Designing a minibinder against a Synechococcus CRP family transcriptional regulator

The target, a CRP family protein from an unclassified Synechococcus, or possibly one domain of it: MAWCISDGYVRQVTWNEDTELITLMLWGPGDLILGSQATFECRNETTTISHVSLEGHTPTDVERHEALKRQISRSMEIMRISRIRKADDRLLTMLRWLAAQFGRVNSLGHSLSLEDMNLTHQVIAELTGLTRVTVTKSLNKFKSLAQAIPMAHGDLLLPHRADTDGFRACRSVTENSRHRQGLPPGSSPHDRGAAGYTPSNS

The starting minibinder, 73 residues long: MSYKKDVDGIEKSADGSKTANFFIENDRGASIRATLFKDKDGDVELLKGRPRNASQADVDELVSLLKDFFAMF

The two are predicted to dock like this:
């Protein structure tokens, strides 16, 4: 049996030796949770972050394979980001990653709903290995520097990185190499596959 | 066969036991609102259930699915 999230968010957690909670994995709308995957010999628990709505079905072999791949990939990305040594860089990278996975893309960046995900400063601390106080302080810094922009309804906008826009329309490019720029036709921001799953039931 | 299920947040007690409220409905409209308890050893029990449009066979199936799901948590 497998369970597709139609609304809300689920996490997999563990504890360090100081009994501090560590977030290992996240599921959101459109993700499939496999009921038989608790066979790893580790102290892991699955819990909700928010109120959750789920639809159950028997998974196909393809669905099972893709769900396992996604779980491994996300857990590895969370681990990689957690190894960033500078706390501000770790937190900002985690916020950008969350926005890419669970947010909505627009022309300005990715919009992450802290309210819908119930991403309190404590939950963010548990995801990043920071204290709640450090998260609050760093978020205020990012807001003052426009690295993370508060929006309506508890949303946080993570702007597109400026280094991708630094190459716009310079005269030497248009004069000499416009046909040779060879940009892939049909490149779309919507090709970012893991983020923005549409729930089957909304 | 598909099912719709809602989960309120999981309450964890100091002894490691957990309680959660669930709603589950099958394609035929049979449903149950249930409170499940998981002890510190991982054994899951139904504490309370309010079935609707459900035979005893429906209740047994829906509760079994909820127990399997809550065992992951």
């Amino acid at each position: 049996m497998a369970w597709c999230i139609s609304d809300g968010y689920v996490r997999q957690v563990t504890w360090n030796e100081d009994t501090e909670l560590i977030t290992l994995m996240l599921w959101g709308p459109g993700d499939l949770i496999l009921g038989s995957q608790a066979t790893f010999e580790c102290r892991n628990e699955t819990t909700t972050i928010s109120h959750v709505s789920l639809e159950g079905h028997t998974p196909t072999d393809v669905e099972r394979h893709e769900a396992l791949k996604r779980q491994i990939s996300r857990s590895m990305e969370i681990m990689r980001i957690s190894r960033i040594r500078k706390a501000d860089d770790r937190l900002l990278t985690m916020l950008r990653w969350l926005a890419a996975q669970f947010g909505r893309v627009n022309s300005l960046g990715h919009s992450l709903s802290l309210e819908d995900m119930n991403l309190t400063h404590q939950v963010i601390a548990e995801l990043t290995g920071l204290t709640r106080v450090t998260v609050t302080k760093s978020l205020n810094k990012f807001k003052s520097l426009a690295q993370a922009i508060p929006m309506a309804h508890g949303d946080l906008l993570l702007p597109h990185r400026a280094d991708t826009d630094g190459f716009r329309a310079c005269r030497s490019v248009t004069e000499n190499s416009r046909h040779r720029q060879g940009l892939p036709p049909g490149s779309s921001p919507h090709d970012r596959g893991a983020a923005g799953y549409t729930p089957s039931n909304s | 066969m598909s099912y719709k299920k809602d989960v309120d947040g999981i309450e964890k007690s100091a002894d490691g036991s957990k309680t959660a409220n669930f709603f589950i409905e099958n394609d035929r409209g049979a449903s149950i609102r249930a409170t499940l308890f998981k002890d510190k050893d991982g054994d899951v029990e139904l504490l309370k259930g309010r079935p609707r449009n459900a035979s005893q066979a429906d209740v047994d199936e829906l509760v079994s699915l909820l127990k399997d799901f809550f065992a992951m948590f």

The site consists mostly of target strands, which carry Trp3, Val10, Ile33, Glu45 to Thr48 and Val52 to His57. Loops add Met1, Leu34 to Ser36, Ser50 and His51. All structures and binding effects here are predicted by computer rather than measured. Each design mutates the parent sequence, meaning the best so far. At first this is the starting minibinder, which cannot be placed reliably on the target.

G9K with A14R is predicted to be favorable for binding. The binder gains a defined position, with its Lys9 against target Ile49, while its Arg14 makes no lasting contact. Lysine's hydrocarbon stem may suit the isoleucine, but neither loop mutation is tested alone. Both enter the parent sequence.

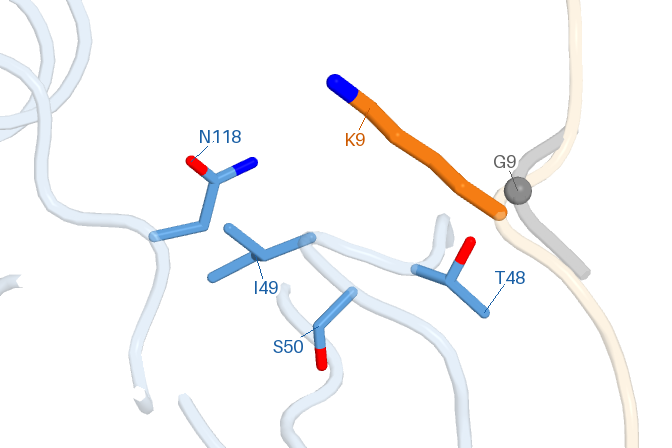
G9K near target Thr48, Ile49 and Ser50, with the old side chain gray, the new one orange and target residues blue. Throughout, dashed lines are the polar contacts of just the one model drawn; only those that persist from model to model count as bonds in the text.

The K9R and F73Y variant is a weaker predicted binder than the parent sequence. Binder Lys9 previously rests on target Ile49, and binder Phe73 on target Val10, Thr46 and Thr47; now the placement is uncertain. Tyrosine's hydroxyl may be costly to bury, though the arginine could also be responsible.

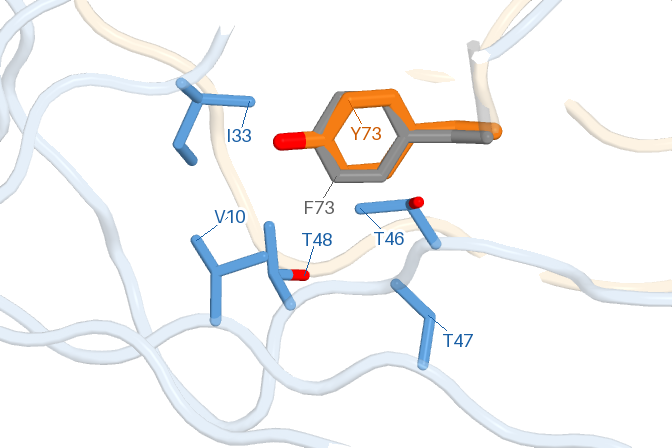
F73Y beside target Val10, Thr46 and Thr47.

The modelled grip of the D6H and K12N variant loosens. In the parent sequence, Asp6 lies against target His51 and hydrogen bonds to Ser53, while Lys12 forms a salt bridge with target Glu45. The variant has no dependable pose, plausibly because both charged groups are gone.

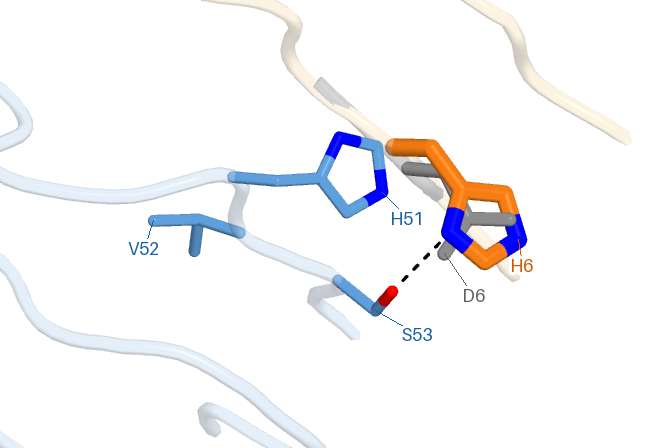
D6H beside target His51, Val52 and Ser53.

K4A with L65Y is computed to be unfavorable for binding. Beforehand, binder Lys4 only grazes target Leu54 and Glu55, and binder Leu65 has no consistent partner. These contacts do not explain why the pose becomes unreliable.

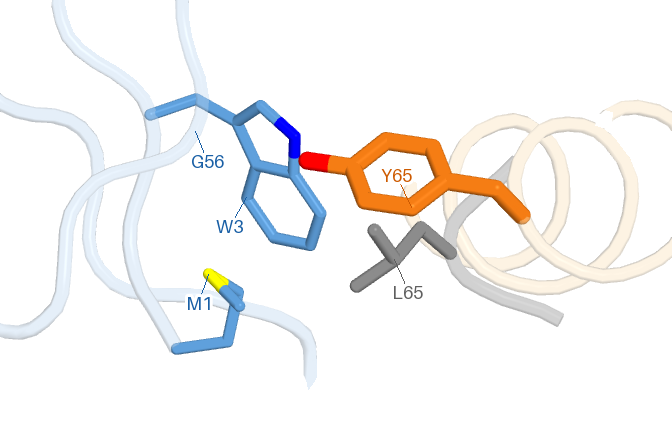
L65Y near target Met1, Trp3 and Gly56.

The V7Q variant is expected to bind more weakly than the parent sequence. Val7, in the binder's first strand, pairs its backbone with target Val52 and packs against it. With glutamine, no clear pose emerges. Valine's branched, nonpolar side chain probably suits both the strand and this neighbor better.

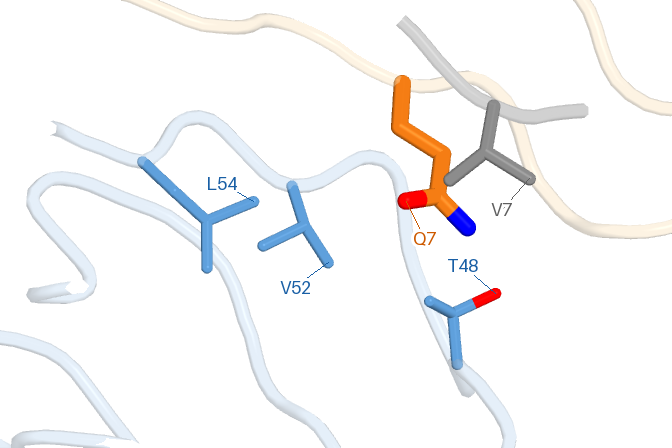
V7Q beside target Thr48, Val52 and Leu54.

With V7A and F73W, the predicted grip loosens. Alanine offers less surface to target Val52, and tryptophan may be too bulky for phenylalanine's place on target Val10, Thr46 and Thr47. Either could explain why the binder no longer settles.

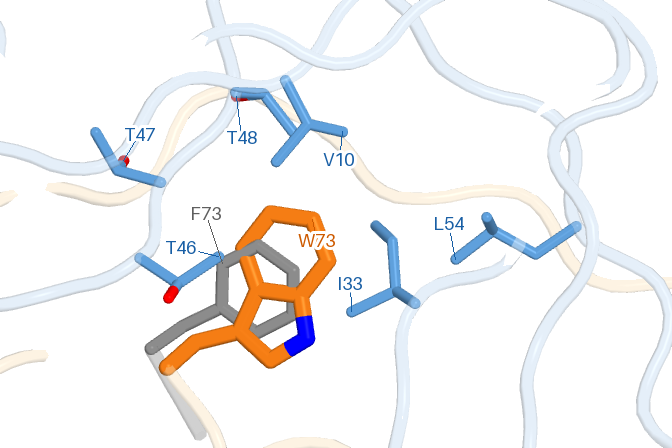
F73W beside target Val10, Thr46 and Thr47.

Y3W with D6S is unfavorable for predicted binding. Binder Tyr3 normally covers target Met1 and Trp3 and pairs its backbone with Gly56; the variant cannot be positioned with confidence. A larger ring may fit poorly, or serine may fall short of aspartate's reach to target Ser53.

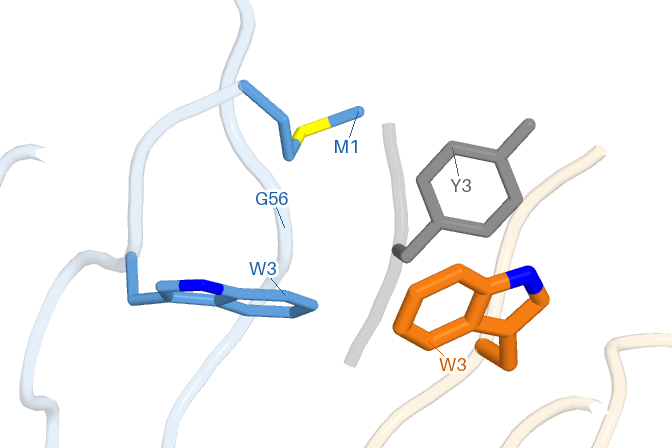
Binder Y3W beside target Met1, Trp3 and Gly56.

The D6E and K9G variant is modelled as a weaker binder than the parent sequence. Its pose is unresolved. Glutamate keeps the charge but lengthens the side chain that meets target Ser53, while glycine removes the one lying on target Ile49. Their effects cannot be separated.

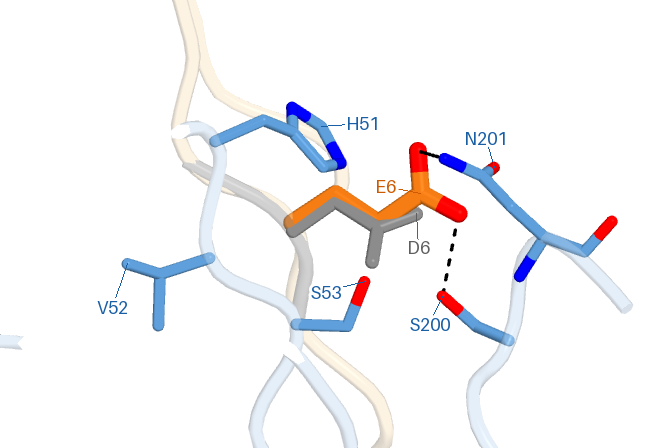
D6E beside target His51, Val52 and Ser53.

The computed grip of the V7E variant loosens sharply. No reliable pose remains to preserve the pairing with target Val52. Glutamate fares worse than the similarly sized glutamine, suggesting that a negative charge is especially costly against this nonpolar surface.

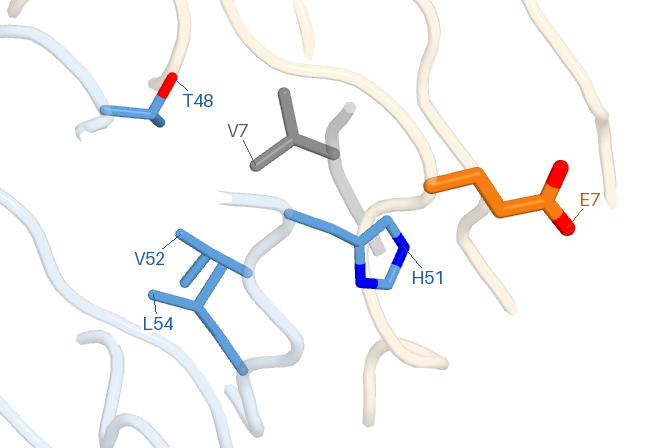
V7E laid onto the earlier design's pose, beside target Thr48, His51, Val52 and Leu54.

M1T with V7I is predicted to be roughly neutral for binding. Binder Thr1 brushes target His57 as well as Gly56. Binder Ile7 keeps valine's contacts with target Val52 and reaches Thr48, but binder Lys9 and Ile10 lose their packing on target Ile49 and Thr48, respectively. Gains and losses may cancel, and the parent sequence stays.

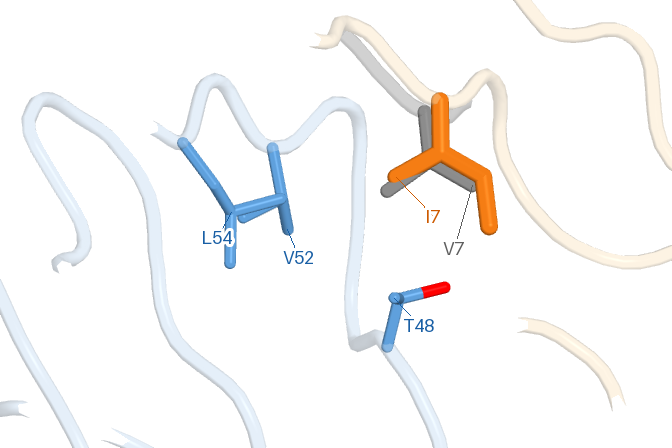
V7I beside target Thr48, Val52 and Leu54.

The Y3R variant is a weaker predicted binder than the parent sequence. A flexible, charged side chain replaces the ring lying on target Met1 and Trp3, and the placement becomes doubtful. Those hydrophobic residues probably prefer tyrosine's size and flat face.

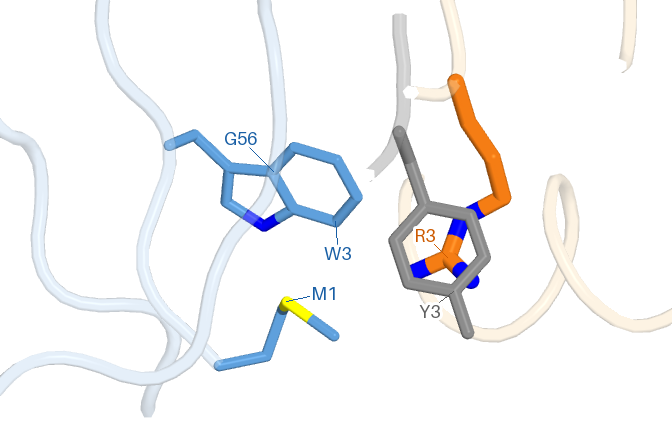
Y3R beside target Met1, Trp3 and Gly56.

With Y3R and L65Y together, the modelled grip loosens. The ring on target Met1 and Trp3 is again missing, and tyrosine in place of the unengaged binder Leu65 does not restore a clear pose.

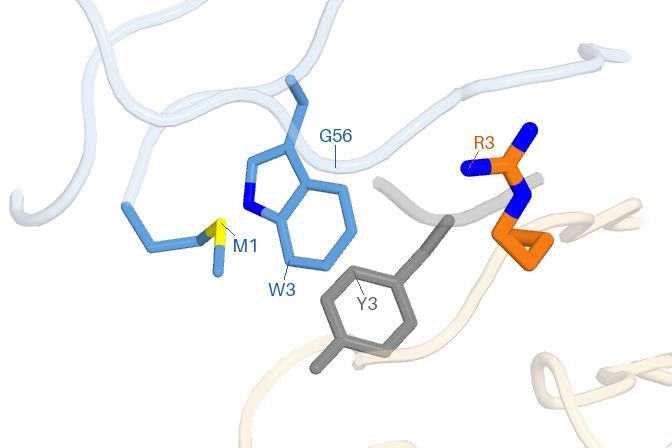
Y3R in the double variant, beside target Met1, Trp3 and Gly56.

K5R is computed to be unfavorable for binding. Binder Lys5 leans on target Trp3 and pairs its backbone with Leu54, whereas arginine leaves the pose uncertain. Since the charge is unchanged, the broader guanidinium tip is a likely cause.

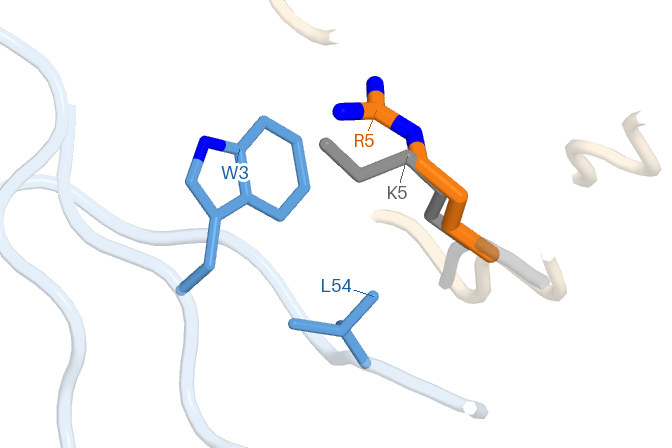
K5R beside target Trp3 and Leu54.

The M72Q variant is a stronger predicted binder than the parent sequence. This binder helix residue sits against target Gly35 before and after, and its backbone hydrogen bond to target Thr46 disappears. The contacts do not account for the gain. M72Q is carried forward.

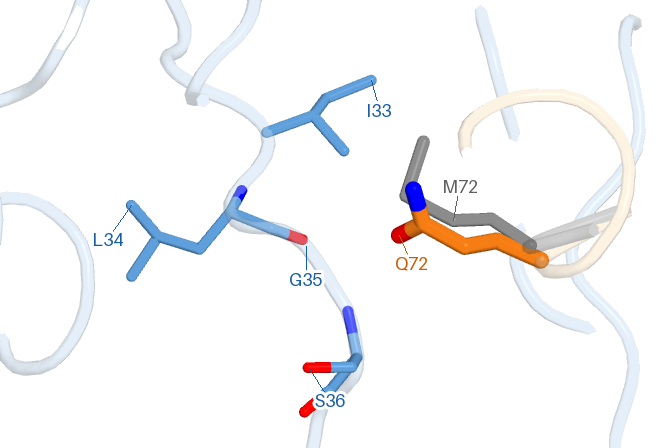
M72Q beside target Ile33, Leu34, Gly35 and Ser36.

The grip of the D8G variant is expected to loosen. Binder Asp8 hydrogen bonds to target His51, but glycine only skims His51 and Thr48. Binder Val7 also loses its packing on target Val52, so the aspartate may steady the adjoining strand from its loop.

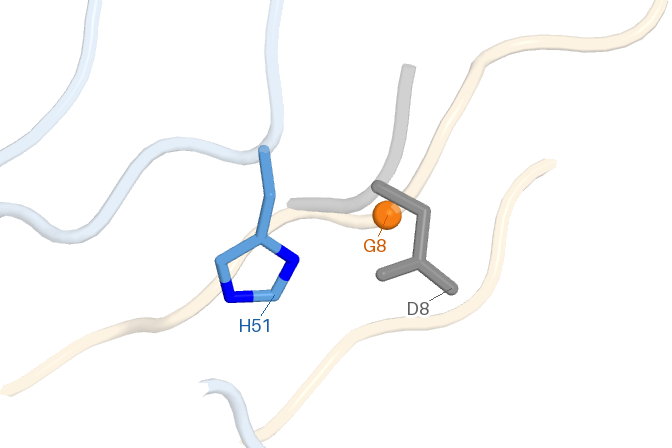
D8G beside target His51.

K5M is predicted to be highly favorable for binding. Like lysine in the current parent sequence, methionine packs against target Trp3 and Leu54 and pairs its backbone with Leu54. With the partners unchanged, the likely advantage is chemical: a slender, uncharged side chain covers this hydrophobic patch without drawing a charge away from water. K5M joins the parent sequence.

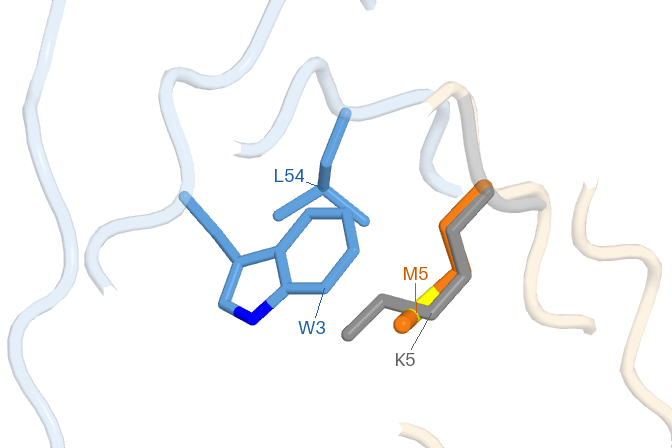
K5M beside target Trp3 and Leu54.

The F69I variant is modelled as a weaker binder than the parent sequence. From the binder's helix, Phe69 spans target Trp3 and Leu54, while isoleucine reaches only Trp3. The smaller side chain seems to leave the patch partly uncovered.

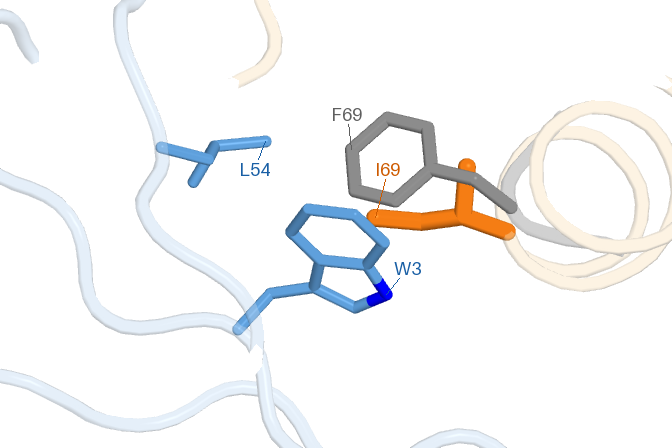
F69I beside target Trp3 and Leu54.

With M5D and F69E, the computed grip loosens greatly. Binder Asp5 keeps the backbone bond to target Leu54 but loses methionine's packing. Binder Glu69 still lies on target Trp3 and Leu54 and adds a hydrogen bond to Trp3. The cost of burying negative charge probably outweighs that bond, though each mutation's share is unknown.

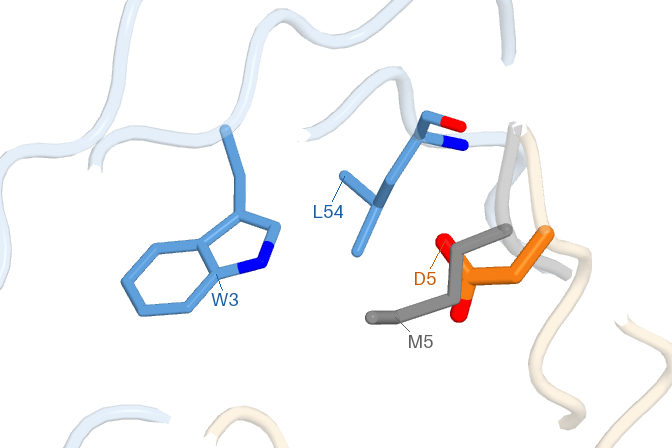
M5D beside target Trp3 and Leu54.

The best design carries K5M, G9K, A14R and M72Q. It has a confidently modelled interface and is predicted to bind far better than the start.

Its sequence: MSYKMDVDKIEKSRDGSKTANFFIENDRGASIRATLFKDKDGDVELLKGRPRNASQADVDELVSLLKDFFAQF

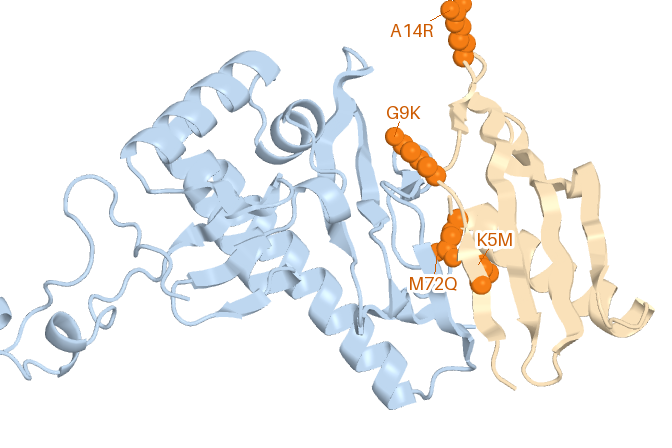
The final complex, with the target pale blue, the binder pale orange and side chains that differ from the start as orange spheres.

The predictions favor a binder whose first strand pairs with the target backbone, joining binder positions 3, 5 and 7 to target Gly56, Leu54 and Val52. They prefer tyrosine at 3, slender, nonpolar methionine at 5, and branched valine at 7, where isoleucine appears tolerated. Binder Phe69 helps cover target Trp3 and Leu54, and binder Phe73 covers target Val10, Thr46 and Thr47. In the final model, binder Ile24 and Leu65 also meet target Trp3 and Met1, respectively.

Around this core, the favored design is polar: binder Asp6 and Asp8 hydrogen bond to target Ser53 and His51, binder Lys12 and Lys18 form salt bridges with target Glu45, and binder Gln72 rests on target Gly35. Binder Lys9 and Arg14 are supported only as a pair, and neither is part of the final interface. The predictions argue against trimming Asp8 or Phe69 and, above all, against placing charge on the hydrophobic surface formed by target Trp3, Val52 and Leu54.